# Nanobody swaps against a bacterial acylphosphatase

Target acylphosphatase: MSKENLKHLTVKIYGRVQGINFRSSAREEAENLNIKGFVRNERDDSVLIEAEGTKENLEELLAWCKKGPLRAEVERVEIEEKDIVGYKNFEIQYS

Starting nanobody (VHH): EVQLVESGGGVVQPGGSLRLSCVASRIDISNHNMAWYRQTPGNQRDWLATIISPDFKIYADSVKGRFTVSRDNAKNTVYLQMNSLRPEDTALYYCRDDDHGYWGQGTLVTVSS

Modelled complex:
Amino acid sequence: MSKENLKHLTVKIYGRVQGINFRSSAREEAENLNIKGFVRNERDDSVLIEAEGTKENLEELLAWCKKGPLRAEVERVEIEEKDIVGYKNFEIQYS
Amino acid sequence: EVQLVESGGGVVQPGGSLRLSCVASRIDISNHNMAWYRQTPGNQRDWLATIISPDFKIYADSVKGRFTVSRDNAKNTVYLQMNSLRPEDTALYYCRDDDHGYWGQGTLVTVSS
């Protein structure tokens, strides 16, 4: 009911993380956790996730990000809390 | 130079508890993503827990519900509270500053049956 229970995290994931289905796997995890936002490959070879959800569900997404999908080699995850935007779904962005 | 120093390891019986500390010097870790890892001989370091900003704490499945990460910014210290310890938790435990890549030297935890 109230957005007071929602938080927004910006997550940047570094390592061998592009070209291995990271984005599609992240969407699946986010959808299972009722997290809204988007995932995108960045020019610095990182993966960016903007994620809105409950603290508990965001913590589950972050724990997944530390490992990623089977072929990922995640080296570092940077996280910043931001203000709520109000995303309605979770999308893969391509640019 | 910059140092992360773990302490609090020791020998404990299965089911017991230990609290590890990681004290940072010559770097302020108050807003850093700080993590705990462990390593057994011949294996890679396994991620266990990360504390991110005041409210976010994330855990590997193997320790969720048993381990709790926390910090005391006034002491520039991160803690790992380990409960319900099992023999498979025997390892060298490391603190890491995930933002900057600094590692401590580790503290040994032995859980003996």

The site spans a helical stretch of the target, Lys55 to Lys67, and neighbouring strands carrying Lys7, Leu9 and Glu75 to Glu81. Numbering is sequential along each chain, not by an antibody scheme.

The starting binder engages mostly through CDR2, at Ile52 and Asp55 to Ile58. Asn33 in CDR1, Asp98 in CDR3 and framework residues Trp47 and Lys64 add further contacts.

All structures and outcomes here come from prediction, with a computed interface score standing in for an assay. Each candidate is built on and compared with the reference, the best design so far.

## Ile52Asn

Ile52Asn ranks far worse than the starting design. Binder Ile52 rests against target Ile79, whereas the asparagine variant cannot be placed reliably. A small polar amide is probably a poor partner for that hydrophobic side chain.

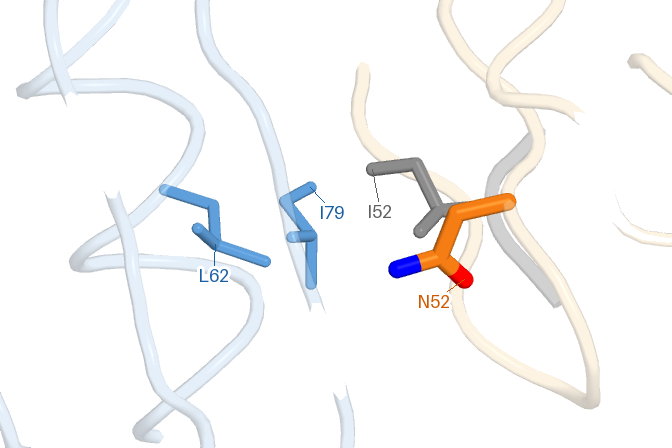
Ile52Asn near target Leu62 and Ile79, with the old side chain gray, the new one orange and target residues blue. Dashes in these pictures mark polar contacts in a single prediction; the text goes by what most predictions agree on, which may be fewer bonds.

## Phe56Trp/Ile58Ala

Phe56Trp/Ile58Ala is superior by the score and becomes the reference. Binder Phe56 lies among target Lys7, Leu9, Lys55, Leu58 and Glu59, and the larger indole also reaches Leu62 and Ile79. Binder Ala58 keeps target Leu62 and Ala63 but gives up Glu59 and Lys66. Shrinking one side chain may make room for the other, though neither swap is isolated.

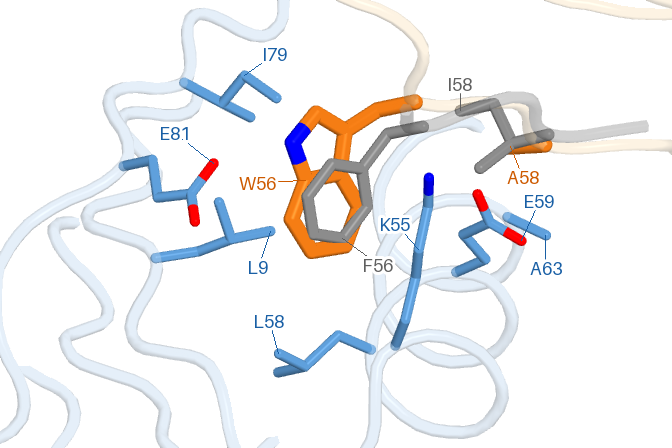
Phe56Trp/Ile58Ala among target Leu9, Leu58, Glu59, Ala63 and Ile79.

## His32Leu/Trp56Phe/Ala58Val

His32Leu/Trp56Phe/Ala58Val ranks worse. The smaller ring loses target Leu62 and Ile79, valine adds Glu59, and binder position 32 has no lasting contact either way. Binder Tyr37 gains a hydrogen bond to target Lys66, while binder Asn33 loses its bond to the target Val77 backbone. The losses may outweigh the gains.

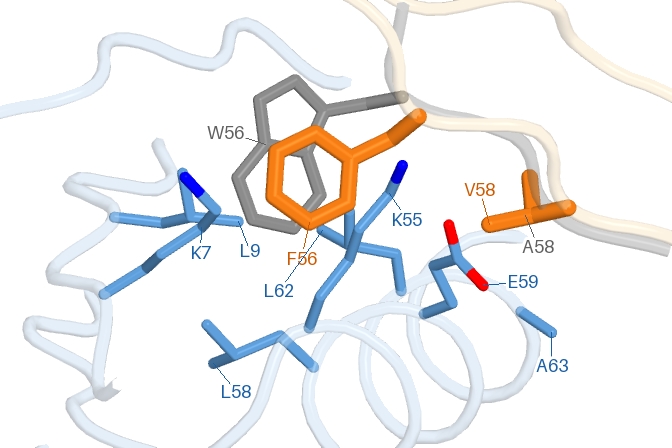
Trp56Phe and Ala58Val with target Leu9, Leu58, Glu59, Leu62 and Ala63.

## Asn33Ile/Lys57Arg/Asp99Asn

Asn33Ile/Lys57Arg/Asp99Asn is predicted to strengthen binding, and all three swaps carry forward. Binder position 33 trades its hydrogen bond to target Val77 for packing against Glu78. Arginine keeps the backbone hydrogen bond to target Glu59, and position 99 loses a faint contact with target Arg76. Binder Trp56 also gains a hydrogen bond to target Glu81. Removing a negative charge may suit this glutamate-rich site, but the credit cannot be divided.

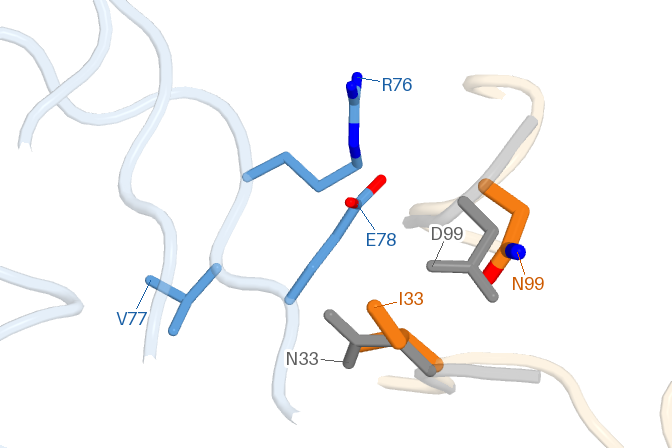
Asn33Ile and Asp99Asn beside target Arg76, Val77 and Glu78.

## Asp55Glu/Trp56Arg/Arg57Trp

Asp55Glu/Trp56Arg/Arg57Trp is far inferior by the score and yields no dependable pose. In the reference, binder Asp55 forms a salt bridge with target Lys55, and binder Trp56 covers a leucine-rich patch. Putting charged arginine on that patch is a plausible cause, although the flanking swaps may contribute.

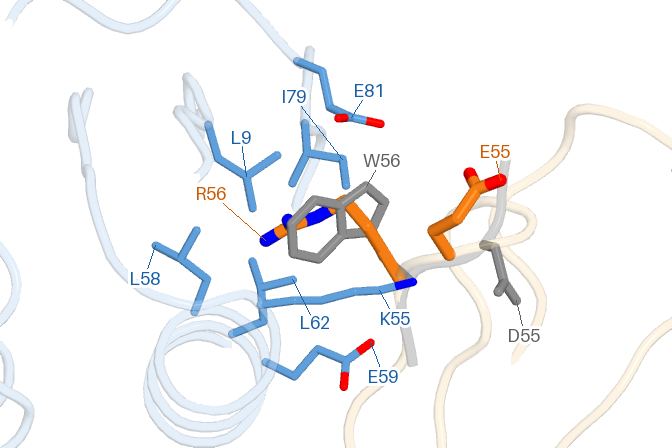
Asp55Glu and Trp56Arg laid onto the reference pose, near target Leu9, Lys55, Leu58 and Leu62.

## Gly101Ala

With Gly101Ala, the design ranks far worse. Neither residue at this CDR3 position holds a target contact, yet the pose shifts. Binder Ile33 moves from target Glu78 to Ile79. Binder Trp56 loses packing with target Glu59 and Leu62, hydrogen bonding to Glu59 instead. Direct contacts do not explain the shift, but the loop may need glycine's backbone freedom.

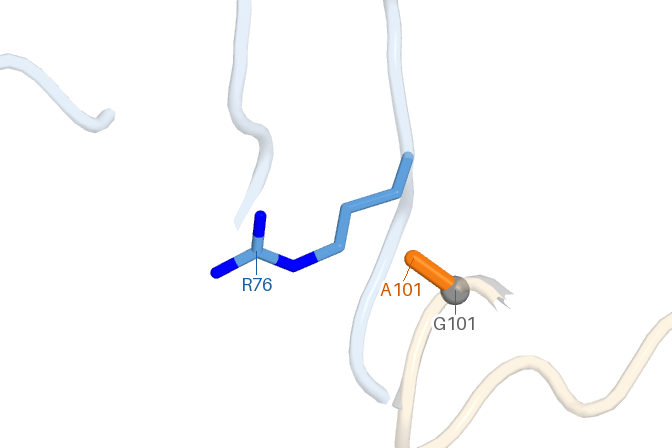
Gly101Ala near target Arg76, with the old binder laid onto the new pose.

## Asp55Tyr

Asp55Tyr is predicted to weaken binding. Tyrosine keeps the backbone hydrogen bond to target Lys55 and lies against Lys7 and Lys55, but the salt bridge disappears. Binder Trp56 also loses target Leu62. Beside these lysines, a negative charge appears more useful than a ring.

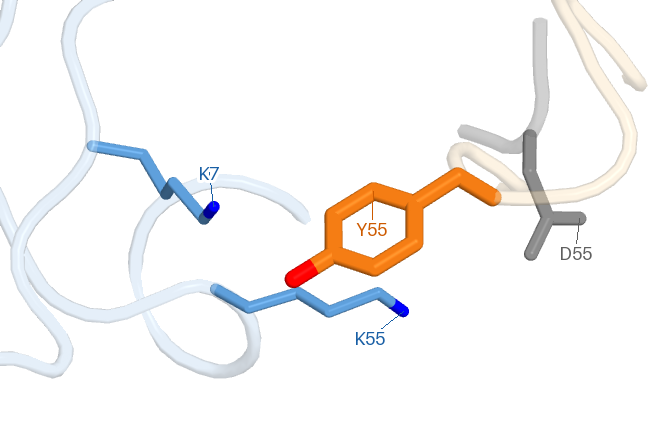
Asp55Tyr beside target Lys7 and Lys55.

## Arg96His

Arg96His is inferior by the score. Histidine settles against target Arg76, where the binder's arginine only grazes Glu75, and the pose changes. Binder Ile33 slides from target Glu78 to Ile79 and Glu80, and binder Tyr37 bonds to target Lys66. The likely cost is hydrophobic packing, as binder Ile52 and Trp56 lose target Ile79 and Leu62, respectively.

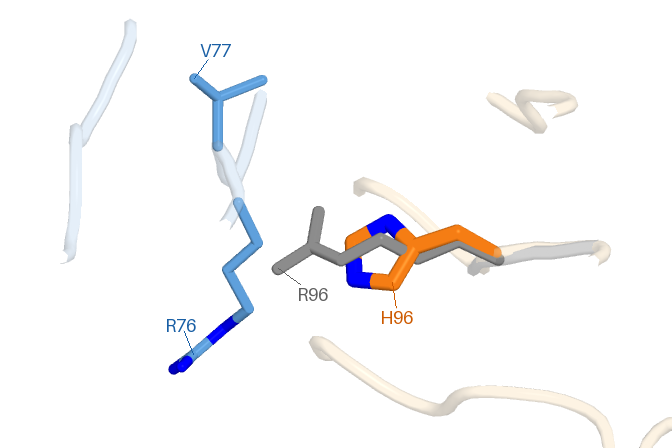
Arg96His near target Arg76 and Val77, with the old binder laid onto the new pose.

## Trp56Phe

Trp56Phe alone ranks far worse. Phenylalanine lacks the indole NH that bonds to target Glu81, and here it falls short of Ile79. Binder Ala58 also loses target Leu62 and Ala63, while binder Ile33 moves from target Glu78 to Ile79. In this background, the smaller ring seems to unseat CDR2 from the helix.

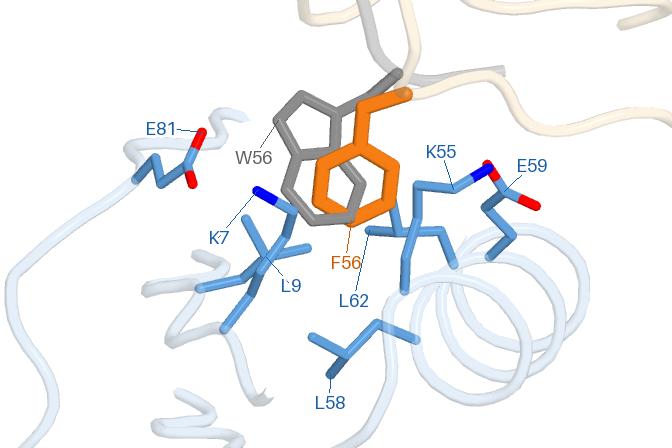
Trp56Phe among target Leu9, Leu58, Leu62 and Glu81.

## Ile52His

Ile52His ranks better and joins the reference. Histidine retains target Ile79 and adds Val77, while binder Tyr37 gains a hydrogen bond to target Lys66. Although polar, the flat ring may cover these hydrophobic strand residues more fully than isoleucine or the smaller asparagine can.

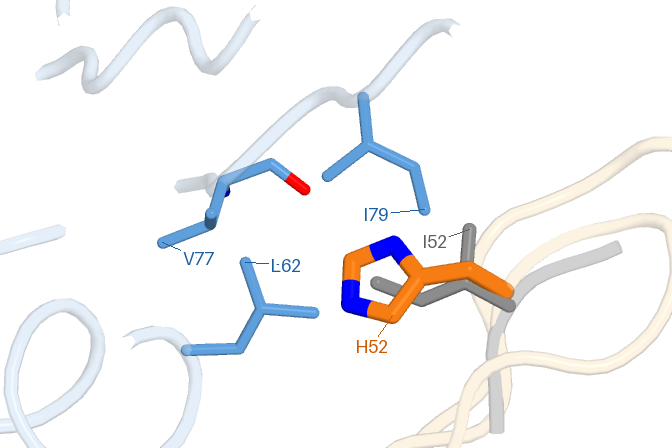
Ile52His with target Leu62, Val77 and Ile79.

## His52Ile/Arg57Lys

Weaker binding is predicted for His52Ile/Arg57Lys. Isoleucine gives up target Val77, and lysine only brushes target Glu59, without the backbone hydrogen bond. Binder Asp61 also comes close to the like charge of target Glu60. The result fits a preference for histidine at 52 but leaves the cost of lysine uncertain.

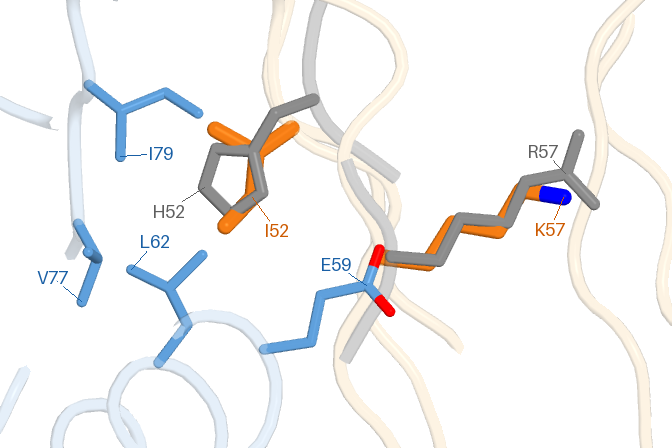
His52Ile/Arg57Lys near target Glu59, Leu62, Val77 and Ile79.

## His52Arg

By the score, His52Arg is far inferior. Histidine's fit against target Val77 and Ile79 gives way to a complex too uncertain to interpret. Arginine is probably too long and too strongly charged for this spot.

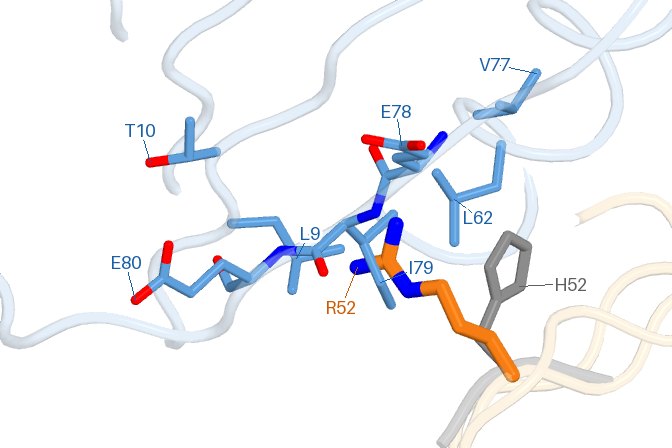
His52Arg laid onto the reference pose, near target Leu9, Leu62, Val77 and Ile79.

## Trp56Phe with His52 in place

Trp56Phe now ranks better and is kept. The hydrogen bond to target Glu81 is lost again, but phenylalanine retains all of tryptophan's packing partners, including Ile79. Binder Ala58 stays on the helix, and binder Pro54 gains contact with target Ile79. Only His52 distinguishes this candidate from the earlier single Trp56Phe swap, suggesting that it helps the loop seat the smaller ring.

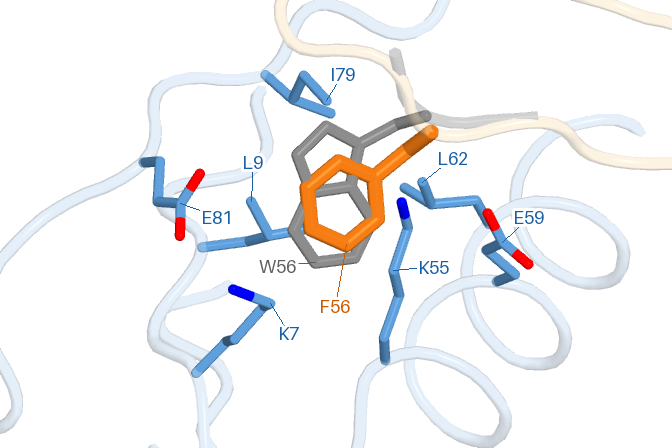
Trp56Phe among target Leu9, Leu62, Ile79 and Glu81.

## Ile33Phe/Pro54Leu

Ile33Phe/Pro54Leu is predicted to weaken binding greatly, and no trustworthy pose emerges. In the reference, binder Ile33 and Pro54 meet target Glu78 and Ile79, respectively. A bulky ring could crowd the strand, or losing proline could loosen CDR2.

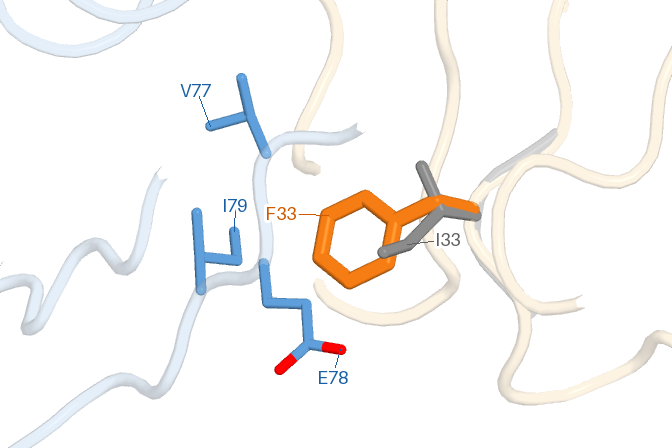
Ile33Phe laid onto the reference pose, beside target Val77, Glu78 and Ile79.

## Pro54Phe/Ala58Met/Asp98Trp

Pro54Phe/Ala58Met/Asp98Trp ranks far worse, with the binder's placement unresolved. The swaps enlarge the small residues facing target Ile79, Leu62 and Ala63, and remove the charge that pairs with target Lys66. Crowding, the lost salt bridge or both may be responsible.

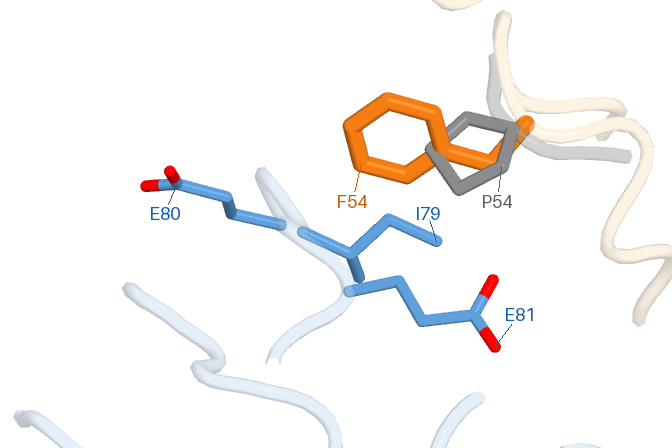
Pro54Phe laid onto the reference pose, beside target Ile79, Glu80 and Glu81.

## His52Ile/Asn99Asp/His100Tyr

His52Ile/Asn99Asp/His100Tyr is far inferior by the score and has no reliable pose. It removes the ring covering target Val77 and Ile79, which likely matters more with Phe56 in the binder. In the reference, binder Asn99 only grazes target Arg76 and binder His100 has no stable contact, but their swaps could act indirectly.

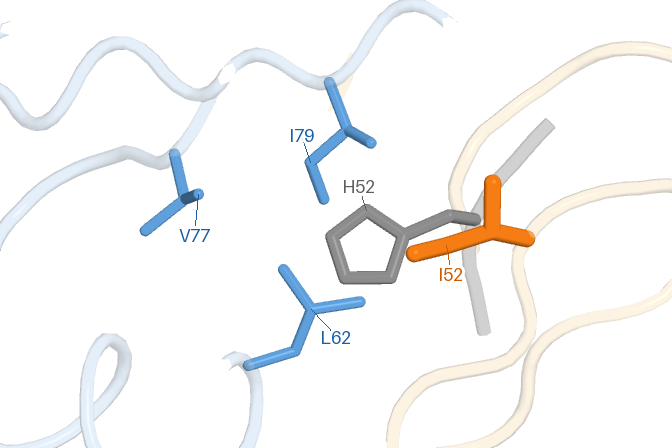
His52Ile near target Leu62, Val77 and Ile79.

## Ile33Arg/Asp55Met

Much weaker binding is predicted for Ile33Arg/Asp55Met. In the reference, binder Ile33 lies against target Glu78, and binder Asp55 makes a backbone hydrogen bond to target Lys55. The candidate has no convincing pose to compare, but its more positive charge may be unwelcome near target Arg76 and Lys55.

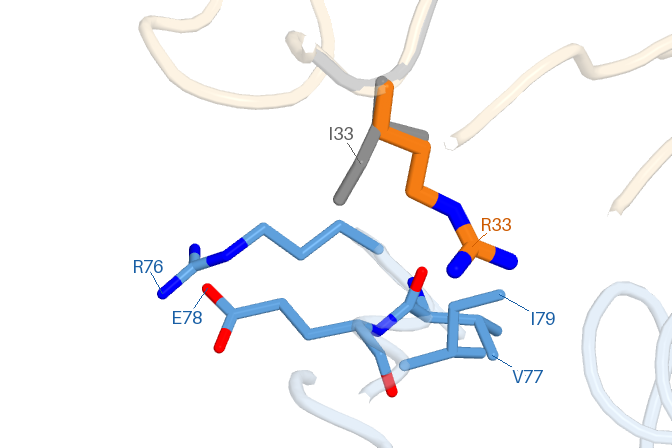
Ile33Arg laid onto the reference pose, near target Arg76, Val77, Glu78 and Ile79.

## Asn33Ile/Ile52His/Lys57Arg/Ile58Ala/Asp99Asn

The best design carries these five swaps, with position 56 back at phenylalanine. It ranks far better than the start, and its interface is predicted with confidence.

Final nanobody: EVQLVESGGGVVQPGGSLRLSCVASRIDISNHIMAWYRQTPGNQRDWLATIHSPDFRAYADSVKGRFTVSRDNAKNTVYLQMNSLRPEDTALYYCRDDNHGYWGQGTLVTVSS

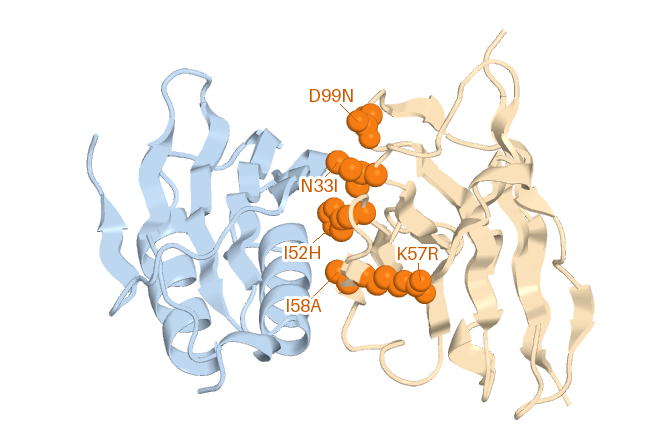
The final complex, with the target pale blue, the binder pale orange and side chains that differ from the start as orange spheres.

## What the target wants from a binder

The predictions favor a CDR2 that covers the hydrophobic surface between helix and strands. Binder His52 covers target Val77 and Ile79, while an aromatic residue at 56 meets target Leu9, Leu58, Leu62 and Ile79. These choices are coupled: tryptophan is preferred with Ile52, and phenylalanine with His52. Compact Pro54 and Ala58 flank the ring, though neither is tested alone.

Around that core, the favored binder has Ile33 against target Glu78 and Trp47 against target Ala63 and Lys66. Its Asp55 and Arg57 make backbone hydrogen bonds to target Lys55 and Glu59. Its Lys64 pairs with target Glu60, and its Asp98 and Tyr37 hold target Lys66.

The predictions argue against asparagine or arginine at binder position 52 and tyrosine at 55. They also favor keeping Arg96 and Gly101, where swaps shift the pose despite little direct contact in the reference. Arginine at 33 or 56 and larger side chains at 33, 54, 58 or 98 look unfavorable too, but that evidence comes only from combined swaps.